Case study of a minibinder for a Shewanella YcgN family protein

The target was the YcgN family cysteine cluster protein from Shewanella, possibly a single domain of it.

Target sequence: MNFWQTTALEDMTNAQWESLCDGCGKCCLNKIIDDETEALYYTNAACHLLDDETCQCKRYSDRFKYVPECTAISLANLPELTWLPESCAYRRLYVGRDLPHWHPLITGSKDEMHKIGISVKGKTVNEMKVRYLEDNIVLWPLQDFD

Starting binder sequence: MIEKIIKKLENAEIAGVEEFNDYYILSLRTKRGGIIQIPLSKKAMKKVVLKSLEEALSVLSEEIREILDKYYKR

Computed backbone of the complex, before any changes:
């Protein structure tokens, strides 16, 4: 049995916890909440620290120095991060679902995730270049291919 | 917000299409220069292509009729 199936979230080591992140980059996308319906819409306007070719934060270790509003996913705040995509391992495990079949922990690399289009790789615009977020709404982050 | 998105699509230009294993992403440039992206299943893309071809045939039929009318109705 794999550790994410047998280890309670509160018992995971930091290394195990960090390894759950698939590196999709969706959390780095700016989002819009509709004032009337409270529906959440993703945009392709990405945090300026995101490297859209690698889907990695350019300043991950000290990202809060440059982007204080960035979110670190922890077990304590996870219930309140309702904006996490359905594909996110943290959200899935929290609600009792297993990792999706394309997850890097299962396939051994991020290649399948990128190939089927889960990640933001090559699909973002730097947030500083976006004038109107609602003109940059993207619907593909809703897909999880599970 | 749905109707706002649909309205933007009516005035948008196709900026690109990217193919993945099981679907396409259609990129549309808005009048104000933004990019809206929509996933289209392989089935949905086929419908879009076929409808576009049907419209093209309608235009061609009109052009052909005009040519025939010019040369054979006299």
């Amino acid at each position: 049995m794999n550790f994410w199936q047998t280890t309670a979230l509160e018992d995971m080591t930091n290394a195990q916890w960090e390894s759950l992140c698939d590196g999709c980059g969706k959390c780095c996308l700016n989002k819009i909440i509709d004032d009337e319906t409270e529906a959440l819409y993703y945009t392709n306007a990405a945090c300026h620290l995101l490297d859209d070719e690698t889907c990695q934060c350019k300043r991950y270790s000290d990202r809060f120095k440059y982007v204080p509003e960035c979110t670190a996913i922890s077990l304590a705040n996870l219930p309140e991060l309702t904006w996490l995509p359905e594909s996110c391992a943290y959200r899935r495990l929290y609600v009792g679902r297993d990792l999706p079949h394309w997850h890097p922990l299962i396939t051994g690399s991020k290649d399948e995730m990128h190939k089927i289009g889960i990640s933001v790789k090559g699909k973002t615009v730097n947030e500083m270049k976006v004038r109107y977020l609602e003109d940059n709404i993207v619907l593909w982050p809703l897909q999880d291919f599970d | 917000m749905i109707e706002k998105i649909i309205k933007k699509l009516e005035n948008a230009e196709i900026a690109g299409v990217e193919e993945f294993n099981d679907y396409y992403i259609l990129s549309l440039r808005t009048k104000r220069g933004g990019i809206i992206q929509i996933p289209l299943s392989k089935k949905a893309m086929k419908k879009v292509v076929l409808k576009s071809l049907e419209e093209a045939l309608s235009v061609l039929s009109e052009e052909i009729r005009e040519i025939l009318d010019k040369y054979y109705k006299r």

Every structure and outcome described here was computed, and none was measured.

1. The N21E, Y23F, I64V mutant was built from the starting design and was predicted to be the stronger binder. On the binder's second strand, Y23 had hydrogen-bonded to the backbone of target I116 and G117 and rested against Q143 and F145. F23 gave up those bonds with the hydroxyl but still lay against target G117 and F145, suggesting that a plain aromatic ring was sufficient. Binder loop residue N21 had only grazed target K115 and I116, and E21 brought a negative charge near target E112, normally a liability. Position 64, in the binder's third helix, made no lasting contact before or after. The contacts did not readily explain the gain, and all three replacements were carried forward as the running best.

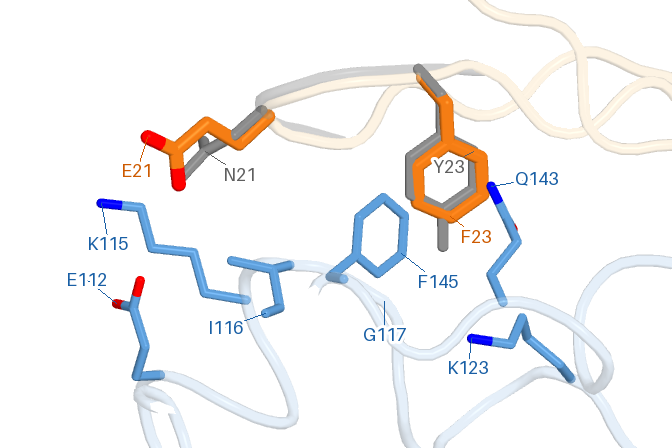
Y23F and N21E near target E112, I116, G117 and F145, with old side chains in gray, new ones in orange and target residues in blue. Here and below, any dashes link polar atoms that lie close in one sampled model; the text goes by what most predictions agree on, which may be fewer bonds.

2. The F23M, G34K mutant was probably a much worse binder, as modelled. No reliable bound arrangement was found. Methionine substituted a flexible chain for the ring that had met target G117 and F145. Lysine added bulk and charge to the binder's third strand, where G34 had brushed target D135 and N136. Losing the ring or crowding the strand could each have been responsible, and neither replacement was kept.

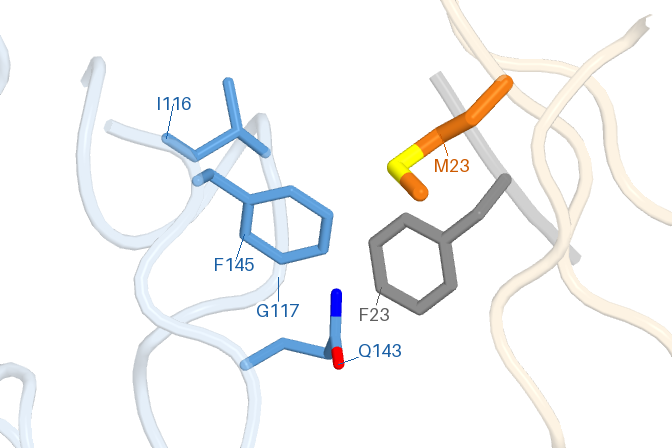
F23M with target I116, G117, Q143 and F145.

3. Computation placed the I25P, R32E, I36V mutant far below the running best. Its position on the target was left uncertain. Binder I25 had rested on target K123 and W140, and proline there removed a backbone NH from the second strand. Binder loop residue R32 had lain against target Y132 and formed salt bridges with E134 and D135, so glutamate would be expected to turn attraction into repulsion. I36V shortened a third-strand side chain that touched target D135. The proline and the charge reversal were the more obvious suspects, but their effects could not be separated.

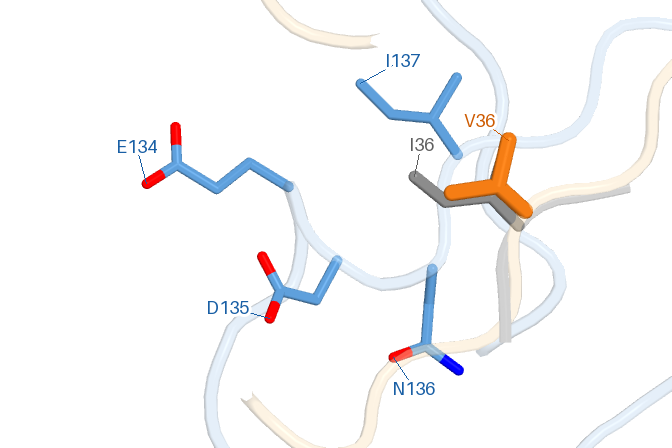
I36V, laid onto the earlier design's pose, with target E134, D135, N136 and I137.

4. Together, K8Y, I35H and I36V were expected to weaken binding greatly. The mutant could not be placed with confidence. K8, in the binder's first helix, had lain against target E134 and formed a salt bridge with D135, which neutral tyrosine could not reproduce. Binder I35 had hydrogen-bonded through its backbone to target N44 and to the backbone of D135. Histidine retained those backbone groups but, being polar and differently shaped, may have unsettled the strand that presented them. With I36V also present, no single cause could be assigned.

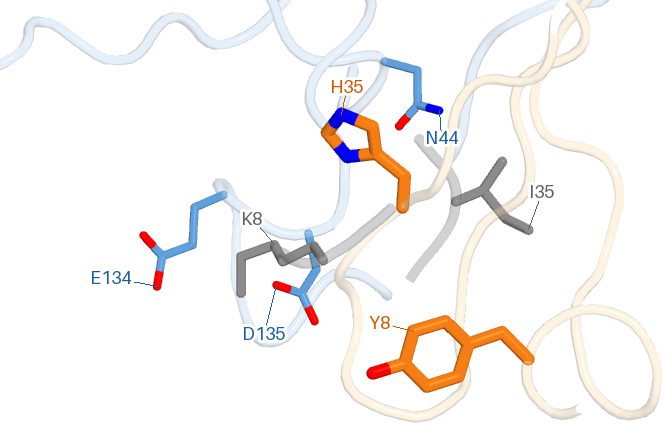
I35H and K8Y, laid onto the earlier design's pose, with target N44, E134 and D135.

5. For the E21F, D22P, F23Y mutant, the computed verdict was a loss. Locally the changes looked helpful. Binder F21 removed the like charge near target E112, though it only skimmed K115 and I116. P22, in the same loop, reached target F145, whereas D22 had made no lasting contact. Y23 regained a hydrogen bond to the backbone of target G117, and binder F20 picked up target K123. On the third strand, however, binder I35 lost its bond to target N44, while I36 and I38 left target D135 and L139, respectively. The remodelled loop may have shifted the sheet, trading central contacts for peripheral ones. The running best was retained.

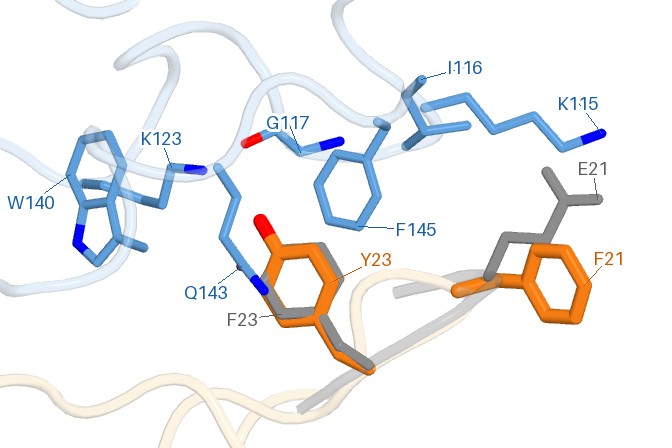
F23Y and E21F with target K115, I116, G117 and F145.

6. With Q37R alone, predicted binding went down sharply. The model no longer settled on a bound arrangement. Q37 sat in the binder's third strand, pairing its backbone with that of target I137 and L139, lying against V138 and W140, and hydrogen-bonding to W140. Arginine is longer and positively charged, and probably could not fit this site while preserving the strand pairing. Here the loss could be traced to a single position, and glutamine stayed.

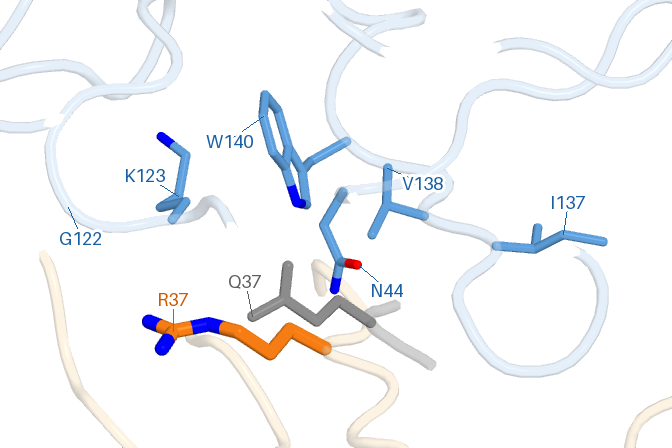
Q37R, laid onto the earlier design's pose, with target K123, I137, V138 and W140.

7. The I36V, Q37H mutant was built from the running best and was predicted to be by far the weaker binder. It too lacked a dependable placement. Histidine can form hydrogen bonds, but its rigid ring may not have matched the reach of the glutamine amide toward target W140. That reading agreed with the Q37R result. However, I36V, which trimmed the side chain next to target D135, had now appeared in three mutants with large predicted losses, never alone, and could have contributed.

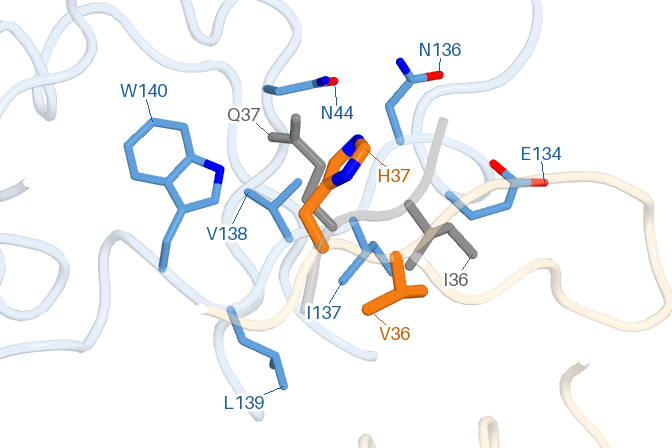
Q37H and I36V with target N136, I137, V138, L139 and W140.

8. The K8R, G34N mutant was modelled as probably a much poorer binder. No convincing complex emerged. Arginine preserved the positive charge that binder K8 had offered to target D135, making it the milder change chemically. Asparagine, like lysine in mutant 2, put a side chain on binder position 34, close to target D135 and N136. The shared outcome suggested a need for the small size or backbone freedom of glycine, although both tests included a second replacement.

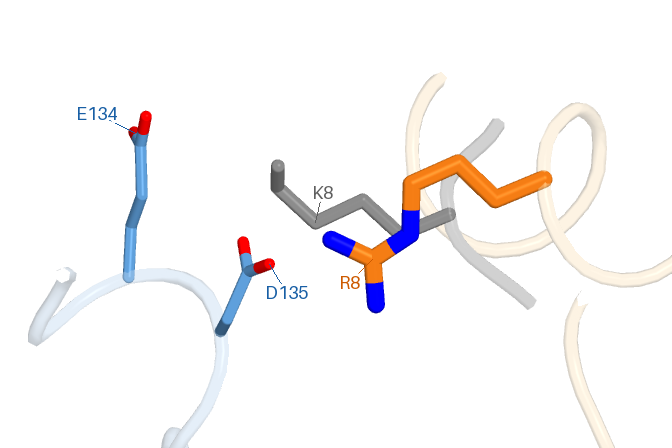
K8R, laid onto the earlier design's pose, with target E134 and D135.

9. The calculation put the K8R, F23W mutant below the running best. Binder R8 kept the salt bridge to target D135 and the contact with E134, so arginine was compatible with a bound complex, which shifted suspicion in mutant 8 toward G34N. Binder W23 retained target G117 and F145, added W140 and Q143, and hydrogen-bonded to the backbone of I116. Elsewhere, binder M1 gained contact with target D34, while binder I35 lost its bond to target N44. The larger ring may have displaced the sheet, but R8 could equally have carried a cost. A broader set of contacts had not produced a better prediction, and both replacements were dropped.

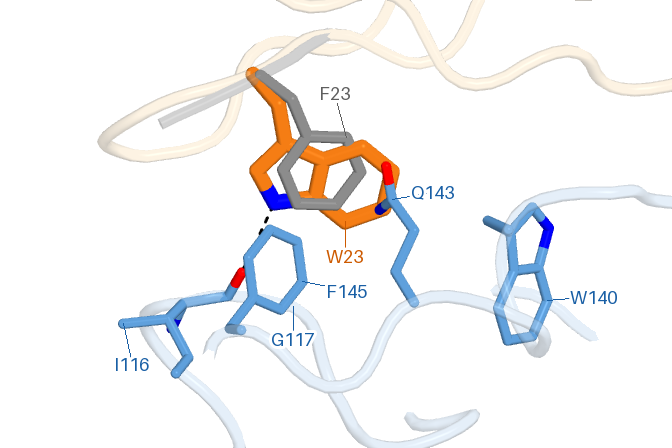
F23W with target I116, G117, W140, Q143 and F145.

10. F20N was expected to weaken binding severely. The binder could no longer be positioned reliably. F20, on its first strand, had covered target I116 and G117. A glycine leaves the backbone exposed for a flat ring to lie against, and the adjacent isoleucine adds nonpolar surface. Small, polar asparagine presumably could not cover this patch. With no accompanying replacement, the loss belonged to position 20.

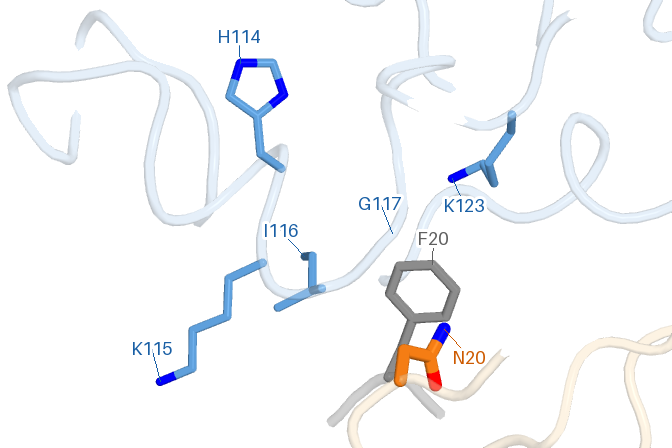
F20N, laid onto the earlier design's pose, with target K115, I116, G117 and K123.

11. The computed verdict on the F20E, Q37R mutant was a heavy loss. Again no trustworthy complex was obtained. Glutamate put a charge where the binder's ring had met target I116 and G117, and arginine removed the glutamine fitted against target V138 and W140. Since Q37R alone had been enough for such an outcome, the mutant said little about F20E beyond its failure to compensate.

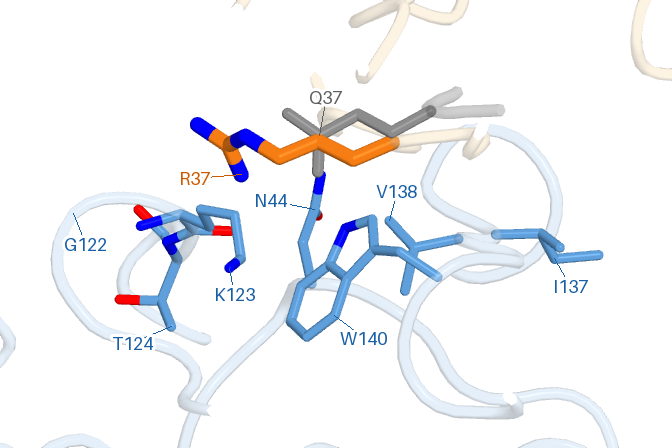
Q37R, laid onto the earlier design's pose, with target K123, I137, V138 and W140.

12. With Y72E, predicted binding went up. Position 72 lay near the end of the binder's third helix, and neither tyrosine nor glutamate touched the target consistently at this stage. The only contact gained was between binder M1 and target D34, which had also appeared in the less favorable mutant 9, so the contacts did not explain the improvement. An indirect effect on the helix was possible. Y72E was carried into the running best.

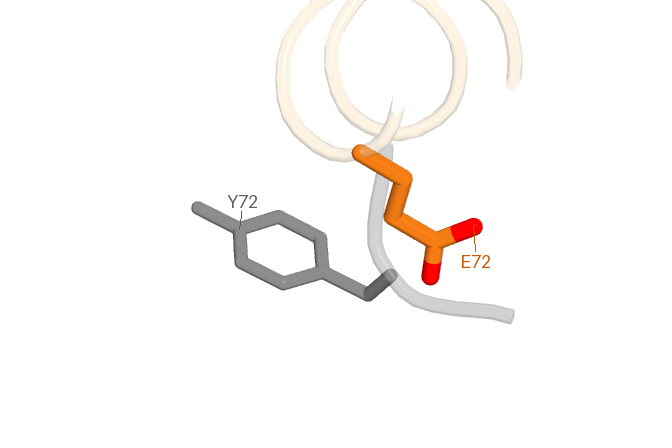
Y72E, with no target residue close enough to be drawn.

13. The F20L, T30M mutant, built from the new running best, was predicted to be much the weaker binder. Its bound position could not be established. Leucine kept binder position 20 nonpolar but lacked the flat face that had covered target I116 and G117. On the binder's second strand, T30 had touched and hydrogen-bonded to target D135, and methionine removed its hydroxyl while adding bulk beside that acid. Either change could have accounted for the loss, so a strict need for an aromatic ring remained unproven.

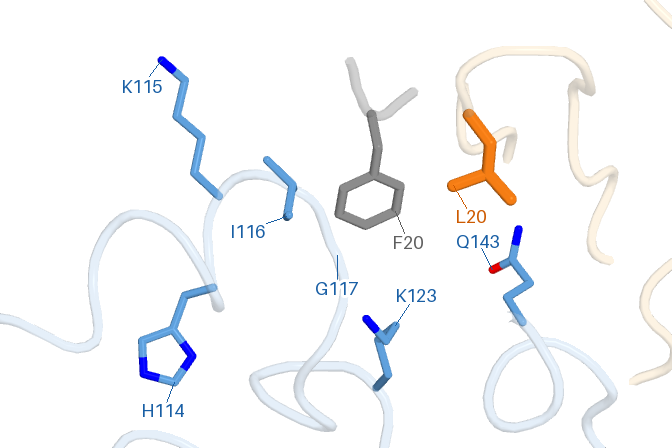
F20L, laid onto the earlier design's pose, with target K115, I116, G117 and K123.

14. V49M was probably a neutral change, according to the model. The residue sat in the binder's second helix and had no persistent target contact as either valine or methionine. Exchanging one nonpolar side chain for another away from the interface was apparently tolerated, and the running best stayed as it was.

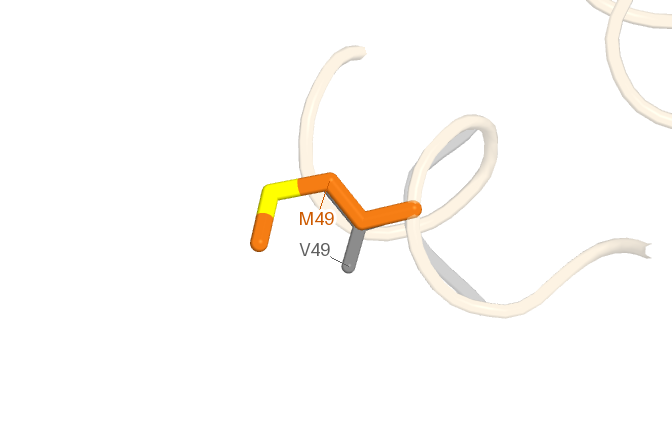
V49M, with no target residue close enough to be drawn.

15. Computation placed the V49M, L50K mutant far above the running best. Neither second-helix residue engaged the target, before or after, but contacts shifted elsewhere. In the binder's third helix, V64 now met target L139, and I67 met L139 and L142. Meanwhile binder I5 left target Y41, I38 left target L139, and I35 lost its bond to target N44, which was evidently dispensable. Because V49M alone had been neutral, the gain pointed to L50K, by itself or in concert with M49. Exchanging leucine for a charged, water-seeking lysine may have rearranged the helices so that the third lay against the target's leucines. Both replacements were carried forward.

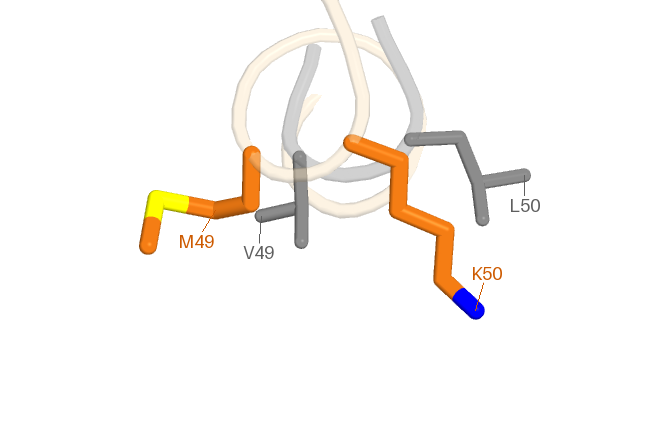
V49M and L50K, with no target residue close enough to be drawn.

16. P39I was expected to weaken binding substantially. P39, on the binder's third strand, had nestled against target L139, W140 and Q143. I39 kept W140, reached target G117 and F145, and made a backbone hydrogen bond to Q143, while binder I38 took over the contact with L139. However, binder F23 lost its hold on target Q143 and F145, and binder R32 no longer lay against target D135. The bulkier isoleucine seemed to have intruded on the site used by F23, and the loss of proline's rigidity may have altered the strand. Proline was retained.

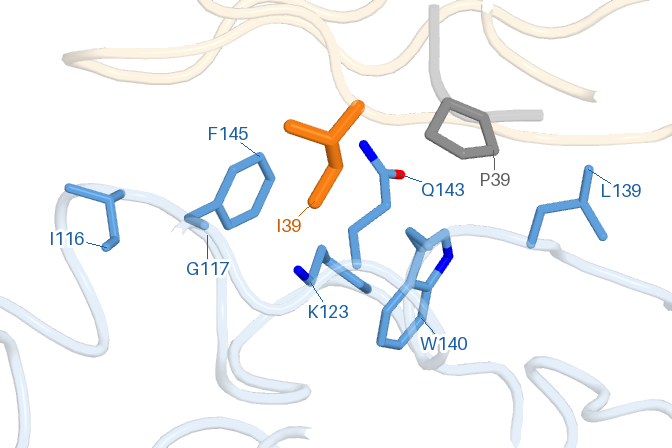
P39I with target G117, L139, W140, Q143 and F145.

The best design overall was mutant 15, carrying N21E, Y23F, V49M, L50K, I64V and Y72E. It was predicted to bind far better than the starting design, and its interface was modelled with confidence.

Final binder sequence: MIEKIIKKLENAEIAGVEEFEDFYILSLRTKRGGIIQIPLSKKAMKKVMKKSLEEALSVLSEEVREILDKYEKR

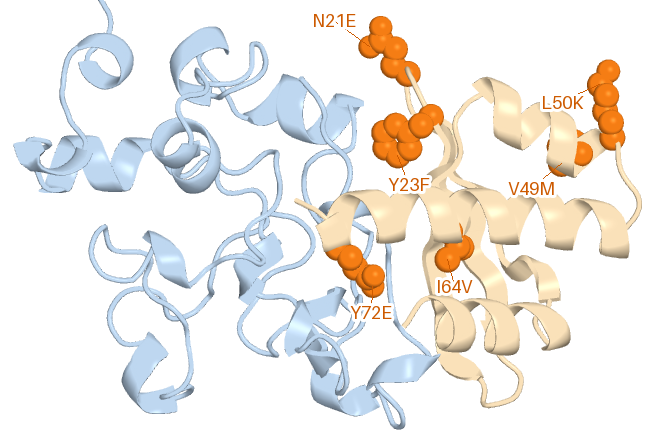
The whole final complex, with the target in pale blue, the binder in pale orange and the side chains that differ from the start as orange spheres.

The predictions favored a binder whose third strand paired with the target's backbone at D135, I137 and L139. Along that strand they preferred glutamine at 37 against target W140, compact proline at 39 and, less certainly, glycine at 34. The target's acidic E134 and D135 were matched by positive side chains at binder 8 and 32 and a hydroxyl at 30, although none was tested alone. Nonpolar target surfaces suited phenylalanine at binder 20 over I116 and G117, phenylalanine at 23 against F145, and isoleucine at 25 against W140.

In the final model, binder M1 and I5 covered target Y41 and I137, respectively, and third-helix residues V64, I67, L68 and Y71 covered the patch formed by target Y41, L139 and L142. Binder E72 by then hydrogen-bonded to target Y41, and binder R74 formed a salt bridge with target E86. The predictions favored glutamate at 72 and lysine at 50 alongside M49, though none touched the target when introduced. They argued against a small polar residue at 20, arginine at 37 and isoleucine at 39, and more tentatively against proline at 25, an acid at 32, valine at 36 and larger rings that gained contacts while disturbing their neighbors.